A binder for this HEPN domain-containing protein from Cyanophyceae had to contend with a mixed surface, where charged and hydrophobic side chains lay side by side across helices and loops. The chemical problem was to cover that surface while repaying its polar groups for the water they lost.

The target sequence was: MKPKSQKLIAKAQESYQAAQVLNEQGFYDFAASRAYYGMFYIAEAFLWEQDLTFSSHGAVIAAFGRDIAKKWIVPLEFHRFLINAQNKRATADYSVDDDLKITDVEVEILLDHCQQFISFATENL

The starting binder was an antibody Fv: VH: QVQLVQSGAEVKKPGSSVKVSCKASGGTSKSYSASWVRQAPGQGLEYLGEVAALFGKTNYNKKFKGRVTITADKSTSTAYMELSSLRSEDTAVYYCARTEPSKDPDEDGKQYWGQGTMVTVSS VL: DVVMTQSPLSLPVTLGQPASISCRSSQSLEDFKGNSYLNWFQQRPGQSPRRLIYKASTRDSGVPDRFSGSGSGTDFTLKISRVEAEDVGVYYCMQDIHAPPTFGQGTKLEIK

Modelled complex:
């Protein structure tokens, strides 16, 4: 495992822990955002092992799907998890519409997915 | 330009094993995937499995579960496919294909094919 | 396994005329983003396969622009706008989103 990948995994664990605290305090929008970033840093860690970096979230997510998930390096569903988390983060960060507010149930799902990303990276990188 | 060269034709008896190599020249990336596909005489194409070379992660067609082993040697840019417990119906041309990652996330990487290796299984 | 069905299986074409090959899958090849993971391969007589098209409609590097792919979900088409003598061979569709990847039966293109 390359040093930067180790740092990205550590940053993902910090993001996950921050998401748990925010969820416990009822800050579901912020919790969702941090859970997404936890998964995003893991995606970057896998890509960096292949000497790949990208300057946008969309590029990282697309490359994670192409080079990691579709190659069965991780479960294929992890690509779907990451995109769903990005969509939830976008809603959480920018929407004030009450009909689009992130629920505690949705945060629990995002936390579970983020934990799966971190566990998989820790065991397989 | 990447060029894939496979090992030579083999004649094998039923019950034995064969190991076919696929060496890349001109390629420098360790971050490739290697796939194996076969074609029985006069028939179509059939996927056997693949390996993500950097991670050593394999995926096999369940049809061949337990008989196919695919490996990659990153230091020599060589992929291998071993098929055990050979039967007459395993007589085919075996192809390797290599896909290298693209820096453009919207495009698939370039794909290269070996020349094929004829494996004949007969008594 | 996903069954890939090609039509026609034999395609005689006059030089300079268009050709069209159909491929249907027994399951949707779309991911949740709407990308269809359908590939087209060409195998010239005595040669290894060559990828022409990936993600239903994207030409691979070095593939002439007379080749085009279209379709989504379960129904796909490969078109050659003007058939040339070098286009003789067998064409295969292939899906690579459902494990295992599977190929169609092939379409033999011939010059009549």
């Amino acid at each position: 495992m390359k040093p930067k990948s180790q740092k990205l995994i550590a940053k993902a664990q910090e993001s996950y822990q921050a998401a748990q605290v925010l969820n416990e305090q009822g800050f579901y929008d912020f919790a969702a955002s941090r859970a997404y970033y936890g998964m995003f840093y893991i995606a970057e860690a896998f890509l960096w092992e292949q000497d790949l970096t990208f300057s946008s979230h969309g590029a990282v997510i697309a490359a994670f799907g192409r080079d990691i998930a579709k190659k069965w390096i991780v479960p294929l569903e992890f690509h779907r998890f990451l995109i769903n988390a990005q969509n939830k983060r976008a809603t959480a960060d920018y929407s004030v519409d009450d009909d689009l507010k992130i629920t505690d149930v949705e945060v629990e799902i995002l936390l579970d997915h983020c934990q799966q990303f971190i566990s998989f990276a820790t065991e397989n990188l | 330009q990447v060029q894939l060269v496979q090992s030579g034709a083999e004649v094998k008896k039923p019950g034995s094993s064969v190991k076919v190599s696929c060496k890349a020249s001109g390629g420098t990336s360790k971050s490739y995937s290697a796939s194996w596909v076969r074609q029985a005489p006069g028939q179509g194409l059939e996927y056997l499995g693949e390996v993500a070379a950097l991670f050593g992660k394999t995926n096999y067609n369940k049809k061949f579960k337990g008989r196919v082993t695919i490996t990659a040697d990153k230091s020599t840019s060589t992929a291998y496919m071993e098929l055990s417990s050979l039967r007459s119906e395993d007589t085919a041309v075996y192809y390797c294909a290599r896909t290298e990652p693209s820096k453009d996330p919207d495009e698939d990487g370039k794909q290269y094919w070996g020349q094929g290796t004829m494996v004949t299984v007969s008594s | 396994d996903v069954v890939m069905t090609q039509s026609p299986l034999s395609l005689p074409v006059t030089l300079g005329q268009p050709a069209s090959i159909s491929c249907r899958s027994s399951q949707s090849l779309e991911d949740f983003k709407g990308n269809s993971y359908l590939n087209w391969f060409q195998q010239r007589p005595g040669q290894s396969p060559r990828r022409l098209i990936y993600k239903a409609s994207t030409r691979d590097s070095g593939v002439p622009d007379r080749f085009s792919g279209s379709g989504s979900g379960t129904d796909f088409t490969l078109k050659i706008s003007r058939v040339e003598a070098e286009d003789v061979g067998v064409y295969y569709c292939m899906q690579d989103i459902h494990a295992p990847p599977t190929f169609g039966q092939g379409t033999k293109l011939e010059i009549k």

All structures and binding effects described here were computed, not measured, and may be mistaken. Binder residues carry the prefix VH or VL, and unprefixed residues belong to the target. Numbering runs sequentially along each chain.

## Variant 1: VH F55D

VH F55, in CDR-H2, nestled among F46, E49, Q50, I68, I73 and L125. Once aspartate replaced it, the binder was predicted to hold the target far more loosely.

No reliable pose emerged. The mutation presumably emptied a largely hydrophobic pocket and brought a negative charge near E49. The starting design remained the current lead.

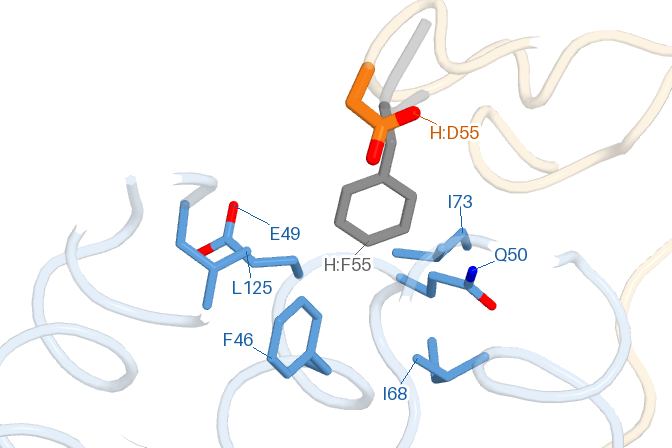
VH F55D laid onto the earlier pose, with the old side chain gray, the new one orange, and target F46, E49, Q50, I68, I73 and L125 blue. The close-ups each come from a single predicted structure, whose polar contacts are dashed; the description keeps to bonds found in a majority of the models.

## Variant 2: VH D104I

VH D104, in CDR-H3, hydrogen-bonded to R66 through its backbone. The isoleucine variant seemed, in the model, to bind about as strongly as the current lead and was not kept.

The bond survived, and the VH P105 backbone added another to R66. A main-chain contact apparently asked little of this side chain.

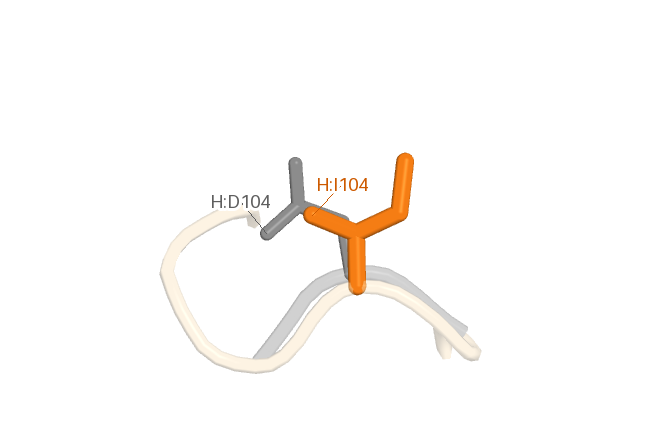
VH D104I, with no target residue near enough to draw.

## Variant 3: VL I97V

VL I97, in CDR-L3, only grazed L76. Shortening it to valine was predicted to be a wash, and the current lead stood.

Valine brushed L76 just as lightly, suggesting that the missing carbon had contributed little.

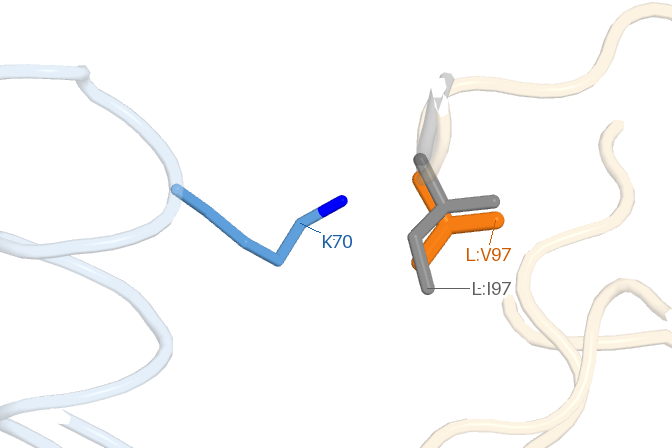
VL I97V, shown with target K70.

## Variant 4: VL Y37D

VL Y37, in CDR-L1, rested against K70. With aspartate in its place, the binder was predicted to grip far more tightly, and this variant became the current lead.

The carboxylate formed a salt bridge with K70, probably satisfying the lysine's charge better than the neutral ring had. Elsewhere, packing shifted and VH S33 lost its hydrogen bond to K71.

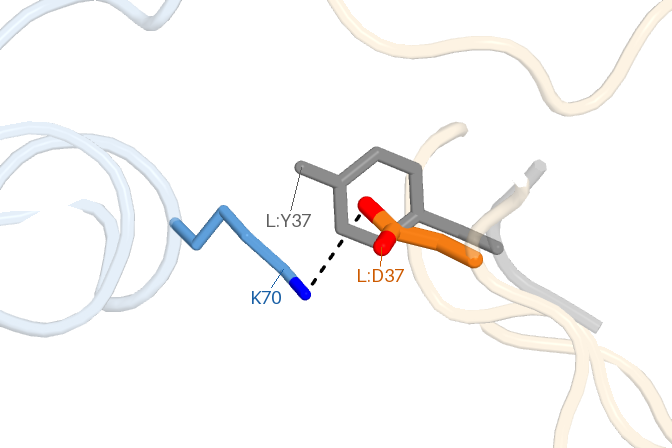
VL Y37D beside target K70.

## Variant 5: VH S31N and VL K33Q/D37Y

VH S31, in CDR-H1, touched Q50, while in CDR-L1, VL K33 lay against H79 and I83 and VL D37 paired with K70. The triple variant appeared to have far weaker computed binding than the current lead and was dropped.

VH N31 gained hydrogen bonds to Q50, VL Q33 lost contact with H79, and VL Y37 merely leaned on K70. Given the preceding variant, the lost salt bridge was the likeliest cause, though the other mutations may have contributed.

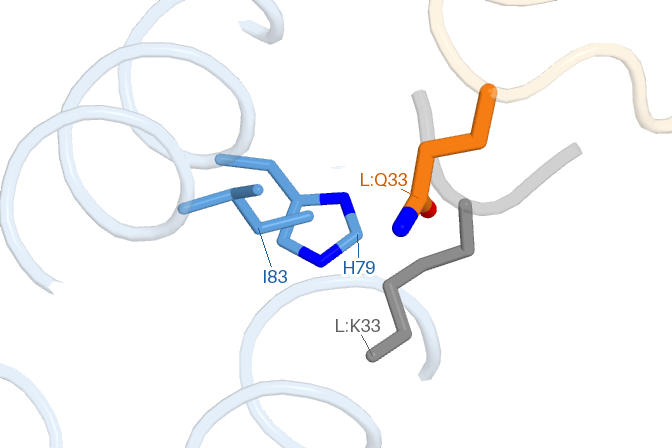
VL K33Q with target H79 and I83.

## Variant 6: VL D37W

Here VL D37, the salt-bridge partner of K70, became tryptophan. The prediction was a large setback, so the aspartate stayed.

The indole lay against K70 and L76, and VH D108 took up a salt bridge with K70, but VL F32 and VL K33 both lost H79. Bulk at this position seemed a poor substitute for charge.

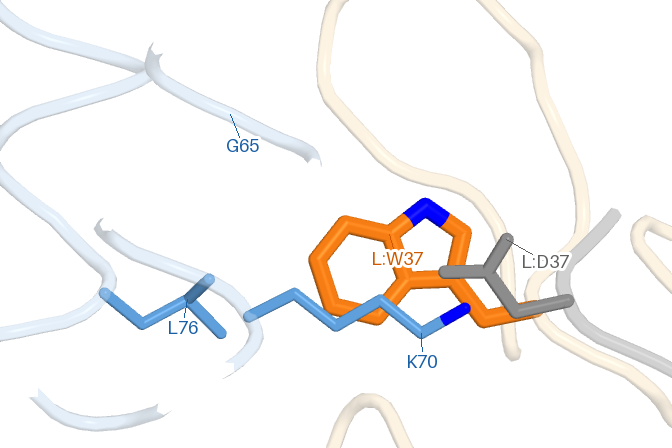
VL D37W among target G65, K70 and L76.

## Variant 7: VH D108R

VH D108, in CDR-H3, made only glancing contact with R66. Once arginine was installed, modelled binding became far looser, and the mutation was discarded.

The new positive charge sat close to K70, making repulsion the likely explanation. Despite its scant contact, the aspartate may have helped to balance this basic patch.

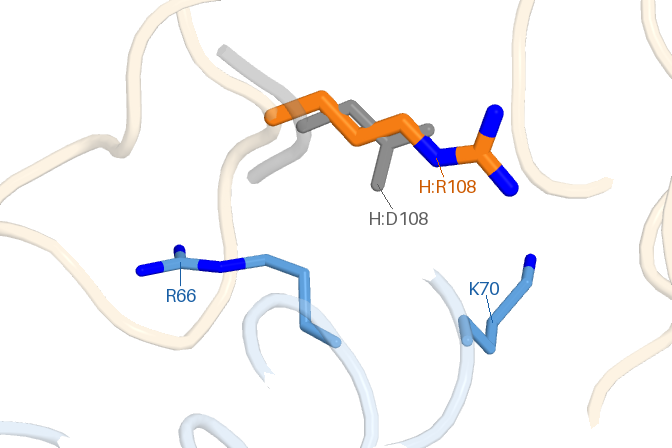
VH D108R with target R66 and K70.

## Variant 8: VL K33L

VL K33 stretched across H79 and I83. The leucine variant was predicted to bind more strongly than the current lead and replaced it.

Leucine kept both contacts and also reached A62. An uncharged side chain probably suited this partly hydrophobic patch, near R80, better than a cation that was costly to desolvate.

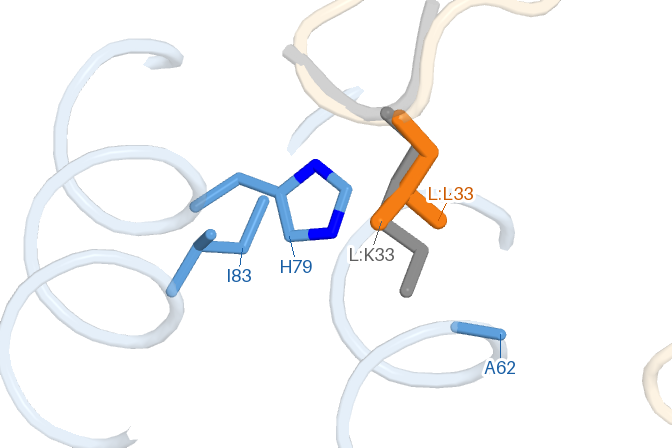
VL K33L with target A62, H79 and I83.

## Variant 9: VH L54V/N59L/D106Y

In CDR-H2, VH L54 touched E49 and Q50, and VH N59 touched W72. In CDR-H3, VH D106 scarcely reached R66. Together the mutations were a predicted improvement, and all three passed into the current lead.

VH V54 and VH L59 kept their predecessors' partners, while VH Y106 settled on A62 and VH S31 gained a hydrogen bond to the Q50 backbone. More hydrophobic cover for W72 and A62 may have helped, but no mutation could be credited alone.

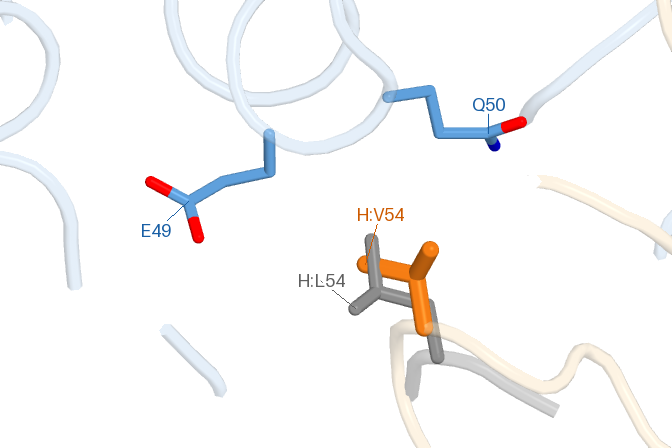
VH L54V beside target E49 and Q50.

## Variant 10: VL F32Y

VL F32, in CDR-L1, lay against L76, H79 and R80. With tyrosine there, the binder was expected to bind much as before, and phenylalanine was retained.

The ring met the same residues, and its added hydroxyl apparently found nothing useful to do.

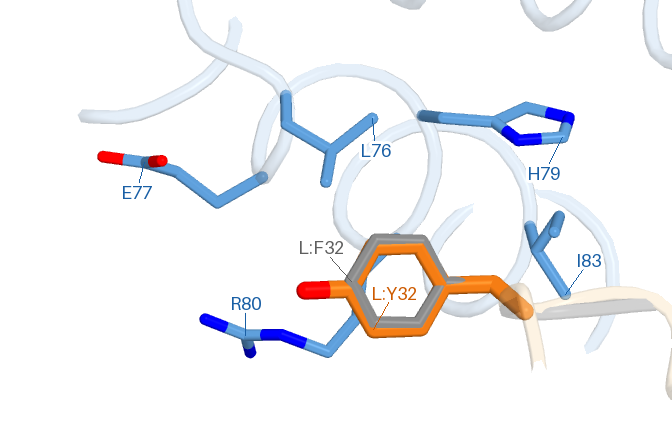
VL F32Y among target L76, E77, H79, R80 and I83.

## Variant 11: VL L33I

VL L33 contacted A62, H79 and I83. The isoleucine variant seemed about equal to the current lead in predicted affinity and was not adopted.

Of those contacts, only I83 remained. This suggested that leucine's earlier advantage owed more to removing the lysine than to an exact fit.

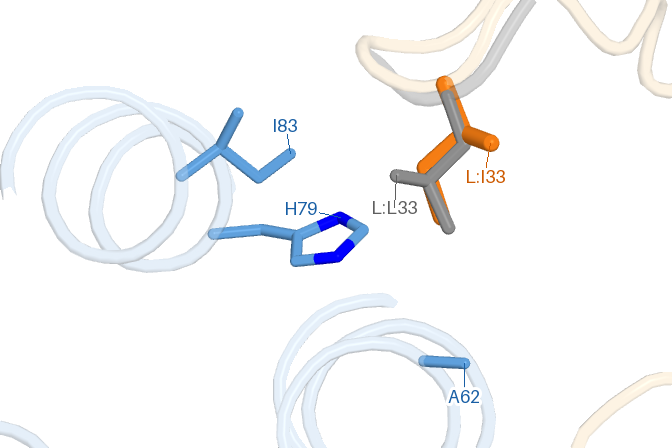
VL L33I with target A62, H79 and I83.

## Variant 12: VH K103S

VH K103, in CDR-H3, just skimmed F54. Its mutation to serine was computed to make little difference, leaving the current lead in place.

Serine was equally peripheral, so neither length nor charge appeared to matter much here.

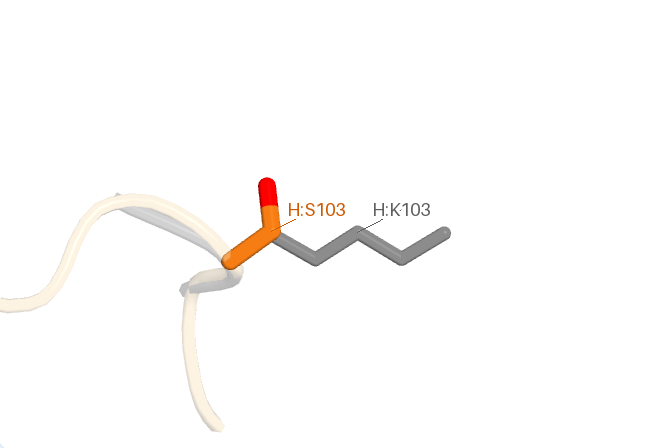
VH K103S, with no target residue within drawing range.

## Variant 13: VH S31N/S102R and VL L33Q

VH S31 hydrogen-bonded to the Q50 backbone, the main chain of VH S102 in CDR-H3 bonded to R66, and VL L33 covered A62, H79 and I83. Once all three were mutated, predicted binding stayed about the same, and none was carried forward.

Both hydrogen bonds persisted, and VL Q33 kept H79 and I83 while VH P105 took over contact with A62. Each mutation may have been harmless, or gains and losses may have cancelled.

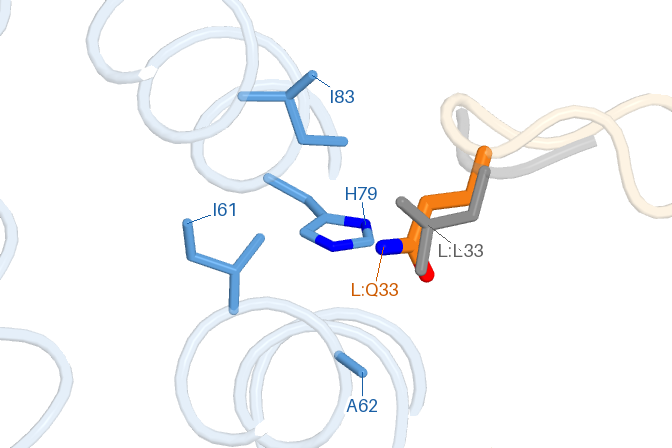
VL L33Q among target I61, A62, H79 and I83.

## Variant 14: VL D31W

In the current lead, VL D31 of CDR-L1 formed a second salt bridge with K70. Tryptophan there was predicted to be a severe setback and was not kept.

The indole touched K70 and L76 and hydrogen-bonded to H79, but the ion pair vanished and VL F32 lost L76 and H79. The large ring probably displaced its neighbor as well as removing a useful charge.

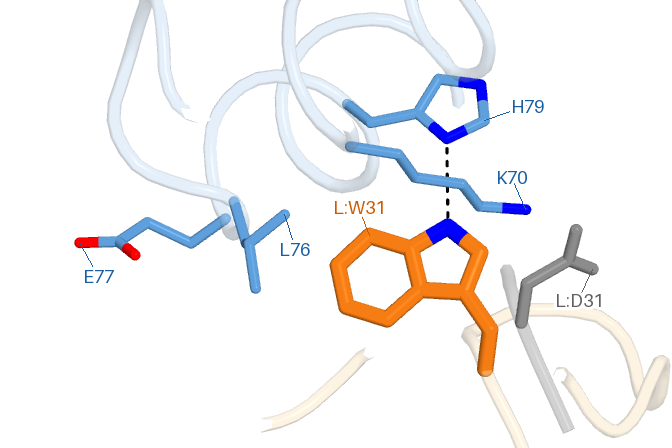
VL D31W among target K70, L76, E77 and H79.

## The final design and what the site favored

Variant 9 ranked best overall, with predicted binding far stronger than at the start. It carried VH L54V/N59L/D106Y and VL K33L/Y37D.

Its sequence was: VH: QVQLVQSGAEVKKPGSSVKVSCKASGGTSKSYSASWVRQAPGQGLEYLGEVAAVFGKTLYNKKFKGRVTITADKSTSTAYMELSSLRSEDTAVYYCARTEPSKDPYEDGKQYWGQGTMVTVSS VL: DVVMTQSPLSLPVTLGQPASISCRSSQSLEDFLGNSDLNWFQQRPGQSPRRLIYKASTRDSGVPDRFSGSGSGTDFTLKISRVEAEDVGVYYCMQDIHAPPTFGQGTKLEIK

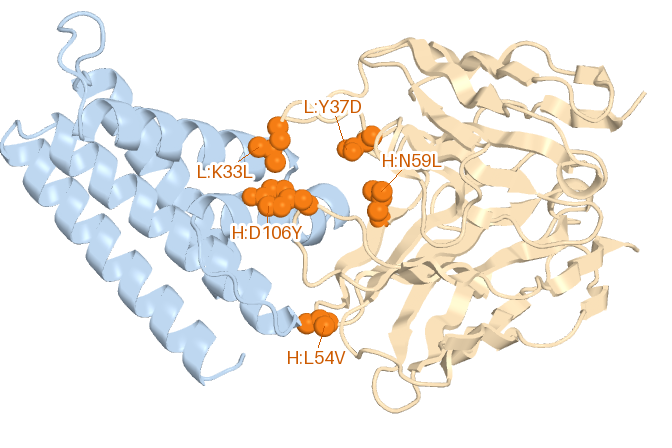
The final complex, with the target pale blue, the binder pale orange and side chains that differ from the start as orange spheres.

The predictions favored two anchors: carboxylates at VL 31 and VL 37 to pair with K70, and a hydrophobic ring at VH 55 to fill the pocket around F46, I68 and I73. Around these, they favored an uncharged residue such as leucine or isoleucine at VL 33 and, as a group, VH V54, VH L59 and VH Y106. Either phenylalanine or tyrosine served at VL 32. CDR-H3 held R66 through its backbone and tolerated the side chains tried at VH 103 and VH 104.

The same predictions argued against an acid at VH 55, a positive charge near K70 at VH 108, and trading either of the VL aspartates facing K70 for an aromatic ring, even one that touched more of the target.